# Shaping an antibody against a large polyvalent protein-associated domain

Look first at a tryptophan in one of the target's helices, beside a lysine and just ahead of a proline-rich loop. This is our site, on a large polyvalent protein-associated domain-containing protein from Bacillaceae. Every structure and outcome here comes from prediction, and nothing is measured in the laboratory.

The target, possibly one domain of the protein: MKFDILKADEKFRYQLLSRMKQDCYYYLGNGGRNPENLWASNEEKQLKTMKELWKSFPPTDTPEWLTWEDIVSLESRMIGNSSQQTTLDLNS

The starting antibody Fv: VH: QVQLVESGGGVVQPGRSLRLSCAASGFTFSYYYMHWVRQAPGKGLEWVAVIYPDGDQKSYIESVKGRFTISRDNSKNTLYLQMNSLRVEDTAVYYCALHRYSGGGPPFNWGQGTLVTVSS VL: DVVMTQSPLSLAVTLGQPASISCRSTQSLLSINGYTSVNWFQQRPGQSPRRLIYKRSNRDSGVPDRFSGSESGTDFTLKISRVEAEDVGLYYCMQDLLVTYTFGQGTKVEIK

Predicted starting complex, target first:
């Protein structure tokens, strides 16, 4: 995708972040952890993009419906839970 | 509950360096932006720098760019300000500050401050 | 950059009378979340600053109800309905909409 979402206007970034948040909750619930339900189609890309979007707002004026704590919690639940035996011994 | 304790201030000559530390407790340090704010003797408040929760972005007031570096160690709940090439006008009490986004959330918190005096 | 300009810079008030401090920003401080990103701080002599008002008009915990904040466009006002002796000190407005905070110059409040 050539479009730079971080350079989009504030309303677009606000709406995209909201959609991406909703995608994460669907993924964790009725979406059965299927990454095709995520805007980015990949758990790591999804969370990375959400962090970038969140940080694109001023420090004291991030969207009130999503905190950094929320994003960290989603990351733990989406990536930390998707691992099998390899998470027990991640050396690199 | 929230505690912010600054240290590392002192008297130094112009051109020298100091490193300030701020020990944080009573909250999850890695969730929040952290700031340095200073107040020169008899003067008003001046914001100095901010660092993002994960430490990957930083912003500074123009007068300290290239000389000061804000950093954080989330594993030690500690905020830092490395001050190089100090000038007399950097003389101030330096406060570590936590500013939480809030509608009714946690208050804006300050430490007690640490005095930096730059003089010959 | 946003400039916050306070007036007056010094204010002498009779005990029990109202006081009003103005702050003007060079641009709108309306956030994407629909509130106005203006804070008011008090610094009593020899003390660290404390927040009184956030988001233009919300009192911080433990702040007496004699303190209130309001706006008209880019003009913001802190009001003290009845000044008490403990209200002596410096008062600052601050914007926190942008990446960097900016403070007003400060207003010294004293009893005449």
């Amino acid at each position: 995708m050539k479009f730079d979402i971080l350079k989009a206007d504030e309303k677009f970034r606000y709406q995209l972040l909201s959609r991406m948040k909703q995608d994460c909750y669907y993924y964790l619930g009725n979406g059965g952890r299927n990454p095709e339900n995520l805007w980015a189609s990949n758990e790591e890309k999804q969370l990375k993009t959400m962090k970038e979007l969140w940080k694109s707002f001023p420090p004291t004026d991030t969207p009130e419906w999503l905190t950094w704590e929320d994003i960290v919690s989603l990351e733990s639940r989406m990536i930390g839970n998707s691992s099998q035996q390899t998470t027990l011994d991640l050396n690199s | 509950q929230v505690q912010l304790v600054e240290s590392g201030g002192g008297v130094v000559q112009p051109g020298r360096s100091l490193r300030l530390s701020c020990a944080a407790s009573g909250f999850t340090f890695s969730y929040y932006y952290m700031h340095w704010v200073r107040q020169a003797p008899g003067k008003g408040l001046e914001w100095v720098a901010v660092i993002y929760p994960d430490g990957d972005q930083k912003s500074y007031i123009e007068s300290v760019k290239g000389r000061f570096t804000i950093s954080r160690d989330n594993s030690k709940n500690t905020l830092y300000l490395q001050m190089n090439s100090l000038r007399v006008e950097d003389t101030a009490v330096y406060y570590c500050a936590l500013h939480r986004y809030s509608g009714g959330g946690p208050p804006f918190n300050w430490g007690q401050g640490t005095l930096v005096t730059v003089s010959s | 950059d946003v400039v916050m300009t306070q007036s007056p810079l010094s204010l002498a008030v009779t005990l029990g009378q109202p006081a009003s401090i103005s702050c003007r920003s060079t641009q709108s401080l309306l956030s994407i979340n629909g509130y106005t990103s203006v804070n008011w701080f008090q610094q009593r002599p020899g003390q660290s600053p404390r927040r009184l008002i956030y988001k233009r008009s919300n009192r911080d915990s433990g702040v007496p109800d004699r303190f209130s904040g309001s706006e008209s466009g880019t003009d913001f006002t802190l009001k003290i309905s009845r000044v008490e002796a403990e209200d002596v000190g410096l008062y600052y407005c601050m914007q926190d909409l942008l990446v960097t905070y900016t403070f007003g110059q400060g207003t010294k409040v004293e009893i005449k």

H: and L: mark the antibody's heavy and light chains, each numbered sequentially, and unprefixed residues are the target's. At the start, the heavy chain covers that tryptophan, W54, and its neighbour K55, while the light chain meets T60, D61 and Y14.

## Trial 1: H:Y31D + L:I32F + L:L97V

We begin with swaps in three loops, and the predicted effect is negative. No reliable pose emerges. Aspartate replaces a ring that rests on E69 and V72, so repulsion from E69 is plausible, though untested alone. We keep the starting design.

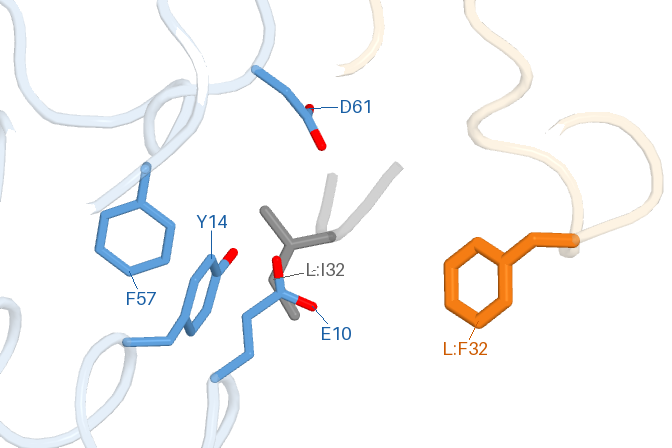
L:I32F overlaid on the earlier pose near E10, Y14, F57 and D61, with the old side chain gray, the new orange and the target's residues blue. Here and below, any dashes link polar atoms that lie close in one sampled model; some don't hold up in repeat predictions, and the text doesn't count them.

## Trial 2: H:Y33F

Now remove one hydroxyl in CDR-H1. The predicted effect is strongly positive, and we carry it forward. The ring still lies against W54 and P59 and adds T62, while H:Y52 gains a hydrogen bond to the K55 backbone. This greasy patch probably accommodates a bare ring more easily than a polar tip.

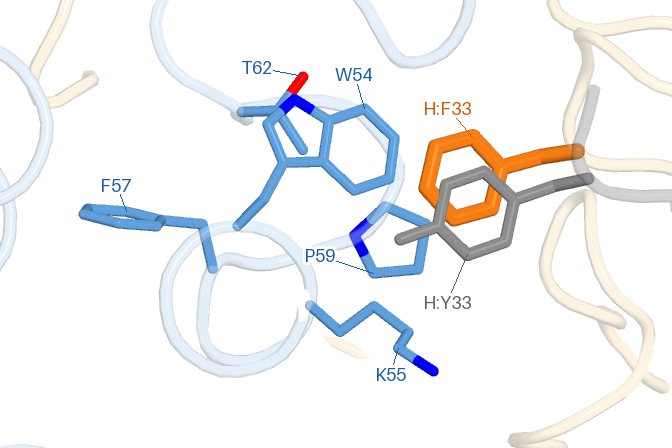
H:Y33F beside W54, P59 and T62.

## Trial 3: H:Y101Q + H:P106N + L:N33Q

Three amides go in, with a neutral predicted effect. H:Q101 hydrogen-bonds to T62 and the P63 backbone, and L:Q33 reaches Y14, but L:S31 and L:I32 lose their bonds to D61. Gains and losses may cancel, and we leave these swaps behind.

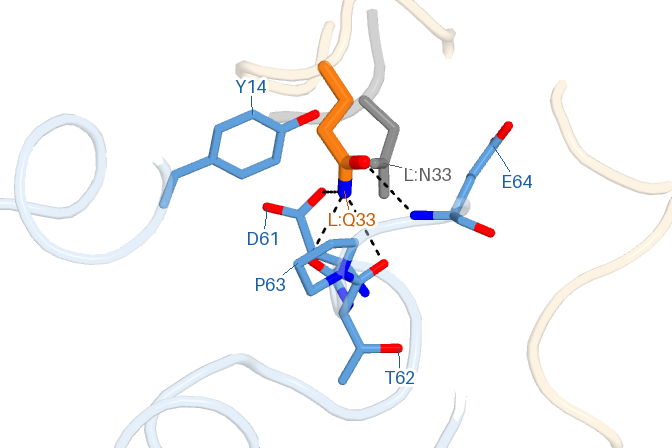
L:N33Q among Y14, D61, T62 and E64.

## Trial 4: H:Y31R + H:F33L + H:D56S

For these heavy-chain swaps, the predicted effect is sharply negative, with no dependable pose. We give up the rings on E69 and W54, plus a salt bridge to K55. Any of those losses could matter.

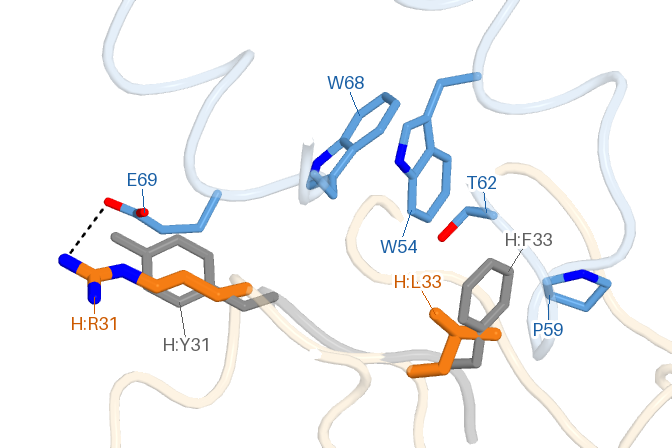
H:F33L and H:Y31R with W54, P59 and E69.

## Trial 5: H:Q57V + L:S31N + L:I32F

One swap in CDR-H2 joins two in CDR-L1. The predicted effect is positive, and all three enter the best design so far. H:V57 stays against K55, and L:N31 keeps the hydrogen bond to D61 while nestling against it. L:F32 spreads over E10, Y14, F57 and D61. Closer packing may explain the gain, but no single swap can claim it.

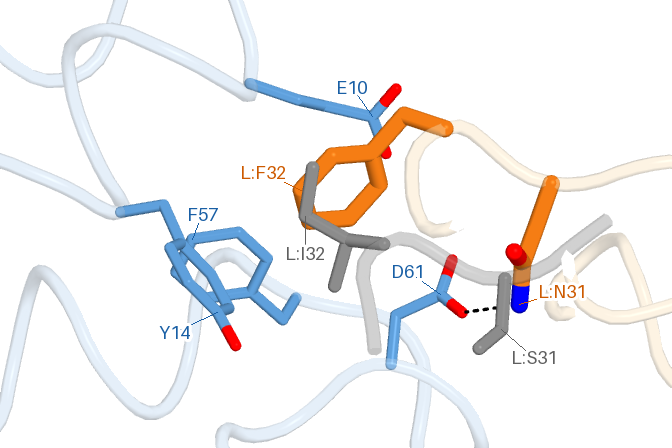
L:I32F and L:S31N near E10, Y14, F57 and D61.

## Trial 6: H:R100F + H:Y101Q + L:L30V

Turning mainly to CDR-H3, we find the predicted effect negligible, so nothing is kept. H:Q101 bonds to T62 and nearby backbone, while L:Y35 loses its bond to E64. The other swapped positions make no lasting contact. Extra hydrogen bonds need not pay, perhaps because they replace bonds to water.

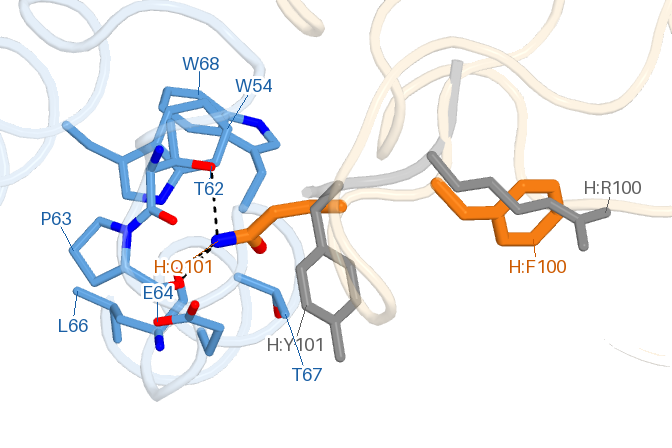
H:Y101Q and H:R100F with W54, T62, P63 and L66.

## Trial 7: H:P53V + H:D56Y + H:S102L

Here the predicted effect is heavily negative, and the pose becomes uncertain. The proline against W54 and W68 is gone, as is one salt bridge to K55. Proline also restricts the backbone, so CDR-H2 may lose shape as well as charge.

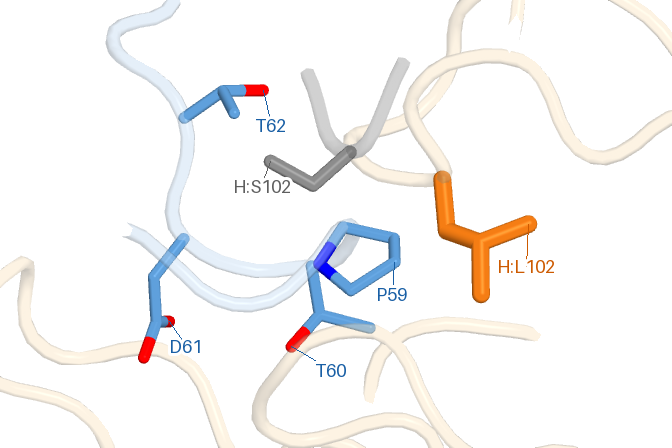
H:S102L overlaid on the earlier pose near T60, D61 and T62.

## Trial 8: H:S30D + H:Y52N + L:Y35L

Replace a serine and two tyrosines, and a large negative effect is predicted, without a trustworthy pose. H:Y52 normally spans K55 and P59 and bonds to the F57 backbone, a reach asparagine probably lacks. L:Y35's hydroxyl, which bonds to E64, goes too.

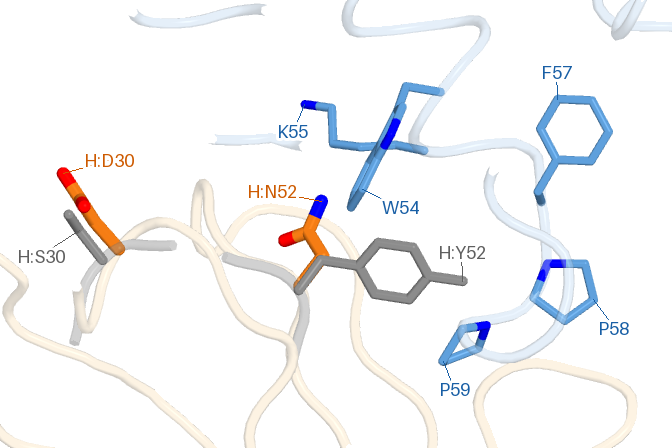
H:Y52N and H:S30D overlaid on the earlier pose near K55, F57 and P59.

## Trial 9: L:F32W

What about a bigger ring in CDR-L1? The predicted effect is neutral. Tryptophan hydrogen-bonds to E10 and touches K11 and Y14, but leaves F57 and D61. That looks like an even trade, and phenylalanine stays.

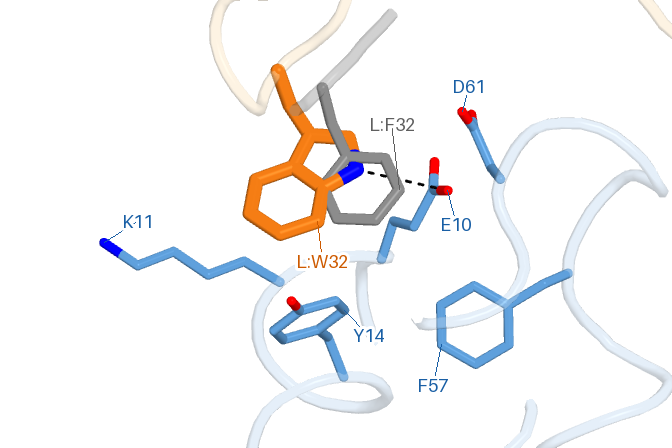
L:F32W beside E10, K11 and Y14.

## Trial 10: L:D96T

Removing this CDR-L3 charge has essentially no predicted effect. The hydrogen bond to T60 comes from the antibody's backbone, which threonine supplies just as well. We retain aspartate.

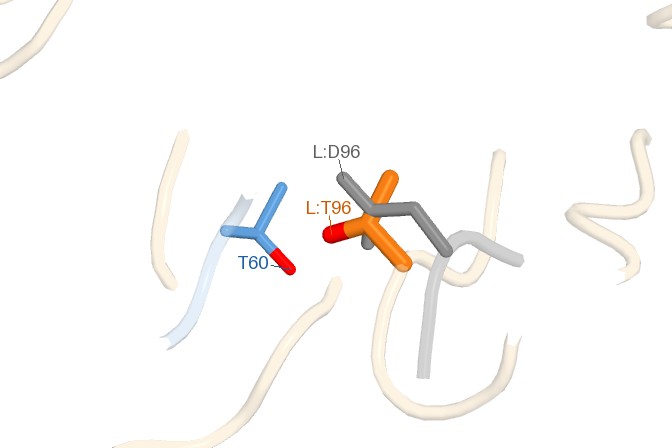
L:D96T next to T60.

## Trial 11: H:V50L

We add one carbon in CDR-H2. The predicted effect is positive, making this the best design so far. Leucine, like valine, only grazes P59. Elsewhere, H:Y101 settles onto P59 and T60, and L:N31 bonds to the T60 backbone. The benefit may be indirect, through repositioned neighbours.

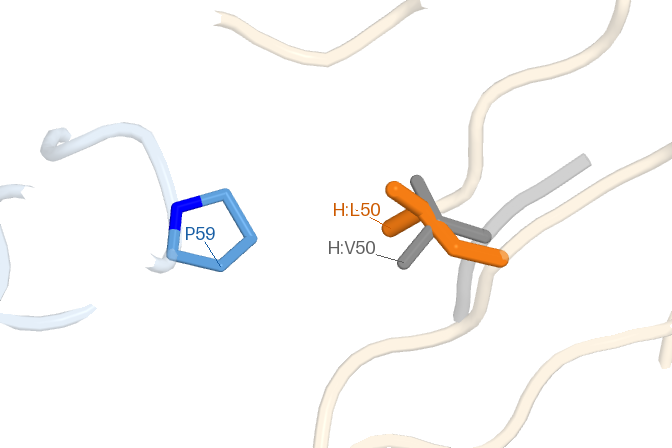
H:V50L near P59.

## Trial 12: H:D54N

An acid becomes its amide, and the predicted effect is severely negative, leaving no credible pose. H:D54 lies against W68 and forms a salt bridge with K55. Asparagine is nearly the same shape, so the missing charge is the likely cause.

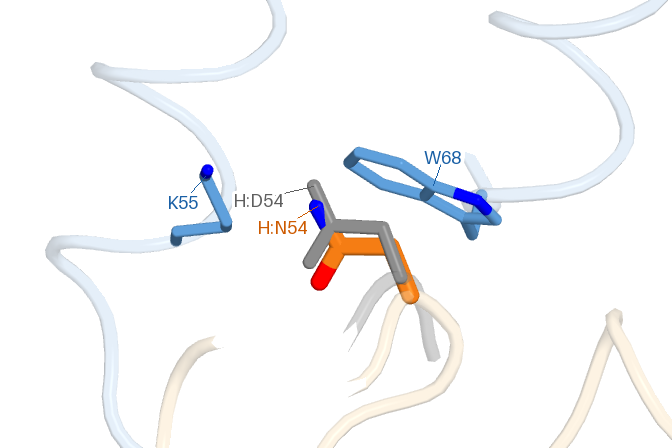
H:D54N with K55 and W68.

## Trial 13: H:Y31W + H:Y52V + L:N33L

This combination has a strongly negative predicted effect. H:W31 keeps E69 but misses V72. H:V52 still touches K55, yet loses P59 and the bond to F57. L:L33 cannot make asparagine's side-chain hydrogen bonds, and those to Y14 and D61 vanish. The damage may be shared.

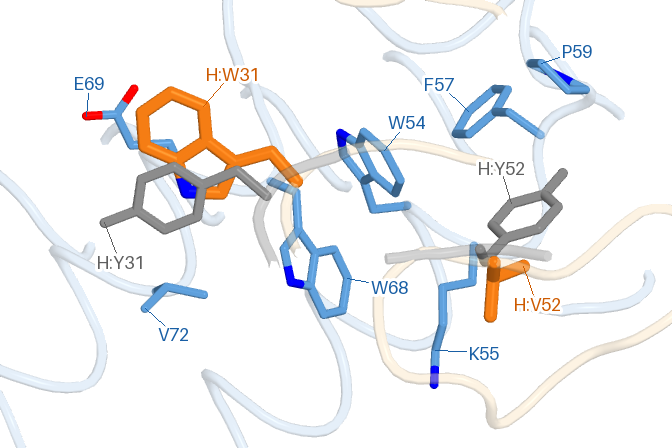
H:Y52V and H:Y31W with K55, P59, E69 and V72.

## Trial 14: L:S37D

Add an acid in CDR-L1, and the predicted effect is negligible. Serine hardly reaches T60, whereas aspartate hydrogen-bonds to it, and L:N33 shifts its bond from the D61 backbone to T60's. Shedding water from the charge may offset the gain. Serine stays.

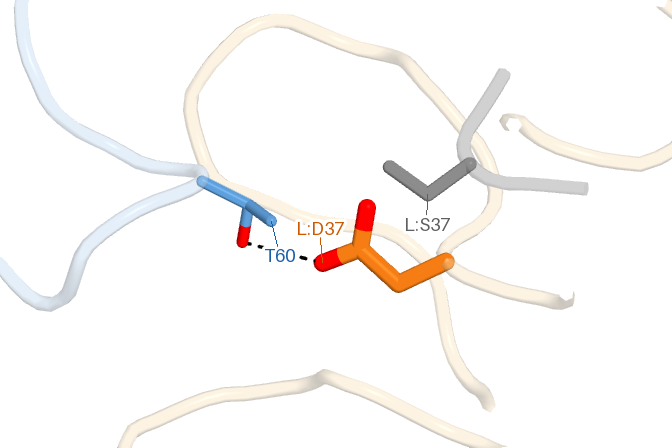
L:S37D beside T60.

## Trial 15: H:Y31L + H:L50Q + H:Y52E

Across CDR-H1 and CDR-H2, the predicted effect is very negative, and no convincing pose forms. Both tyrosine rings disappear, and polar side chains arrive near the nonpolar P59. A possible attraction between glutamate and K55 does not rescue the combination.

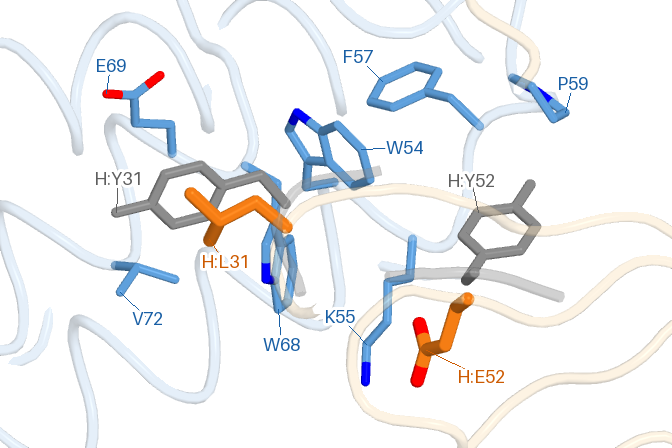
H:Y52E and H:Y31L overlaid on the earlier pose near K55, P59 and E69.

## Trial 16: L:F32I

Restoring the original isoleucine is neutral in its predicted effect. It touches E10 and D61, giving up K11 and Y14. This position seems to accept several hydrophobic shapes, so the ring alone may not explain trial 5. We keep phenylalanine.

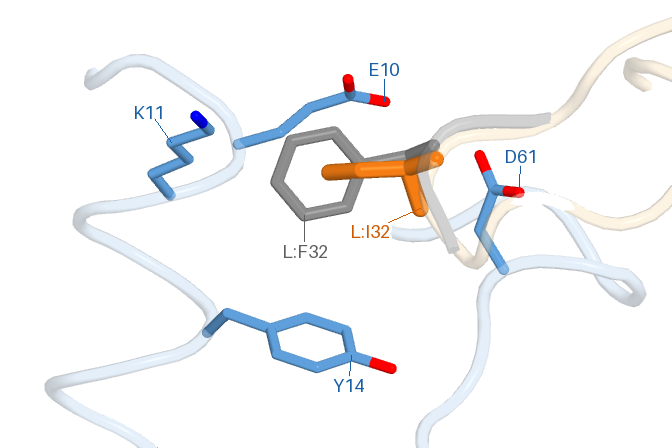
L:F32I among E10, K11, Y14 and D61.

## Trial 17: H:Y52H + L:L97D + L:Y101L

The predicted effect of these three is deeply negative. Histidine holds K55 but loses P59 and the F57 backbone bond. L:D97 gains a backbone bond to T60 while bringing its charge close to D61, and L:L101 makes no stable contact. Lost reach and repulsion could both contribute.

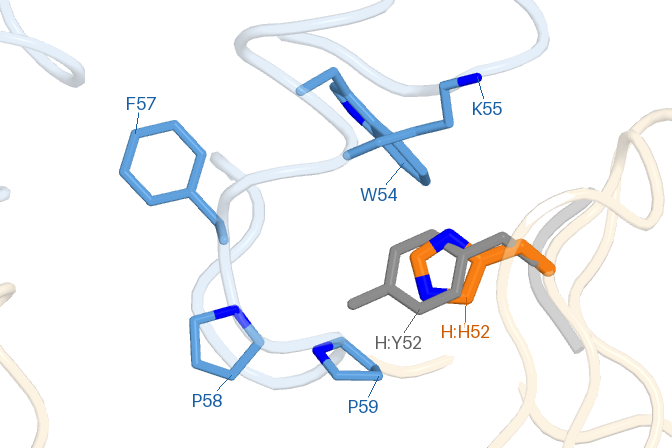
H:Y52H near K55, F57 and P59.

## Trial 18: L:N31D + L:F32L + L:V99A

With these light-chain swaps, the predicted effect is negative. L:D31 loses asparagine's hydrogen bonds to T60 and D61 and probably repels D61. L:L32 still finds contacts, including E10 and F57, while L:A99 only brushes P58. Charge is a reasonable suspect, though it is not isolated.

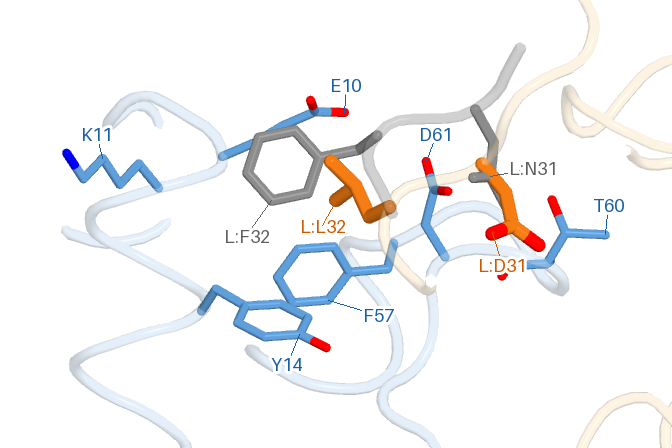
L:F32L and L:N31D with E10, F57, T60 and D61.

## What this target wants

The overall best comes from trial 11 and carries H:Y33F + H:V50L + H:Q57V + L:S31N + L:I32F. Its modelled interface is confident, and it is predicted to be far better than the start.

Its sequence: VH: QVQLVESGGGVVQPGRSLRLSCAASGFTFSYYFMHWVRQAPGKGLEWVALIYPDGDVKSYIESVKGRFTISRDNSKNTLYLQMNSLRVEDTAVYYCALHRYSGGGPPFNWGQGTLVTVSS VL: DVVMTQSPLSLAVTLGQPASISCRSTQSLLNFNGYTSVNWFQQRPGQSPRRLIYKRSNRDSGVPDRFSGSESGTDFTLKISRVEAEDVGLYYCMQDLLVTYTFGQGTKVEIK

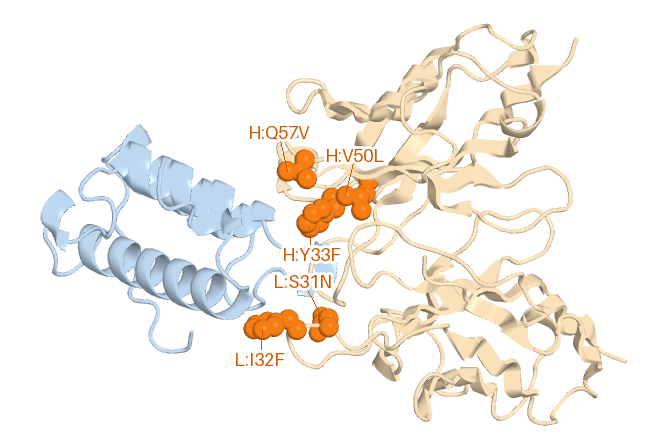
The final complex, with the target pale blue, the antibody pale orange and side chains that differ from the start as orange spheres.

The predictions favor a bare aromatic ring, H:F33, on W54 and P59, with H:L50 nearby, and a negative charge, H:D54, against K55. Single swaps support each of those choices.

Combined swaps give less certain support for keeping H:Y52 across K55 and P59, H:P53 on the two tryptophans, H:D56 at K55 and H:Y31 on E69 and V72. Every trial replacing one of them fares worse.

On the light chain, the predictions favor neutral hydrogen-bonding side chains, L:N31 and L:N33, around D61, with a hydrophobic residue of almost any tested size at L:32. They suggest avoiding acids that crowd D61, losing the charge at H:54 or shortening H:Y52. Simply adding hydrogen bonds along the target's loop brings no dependable predicted gain.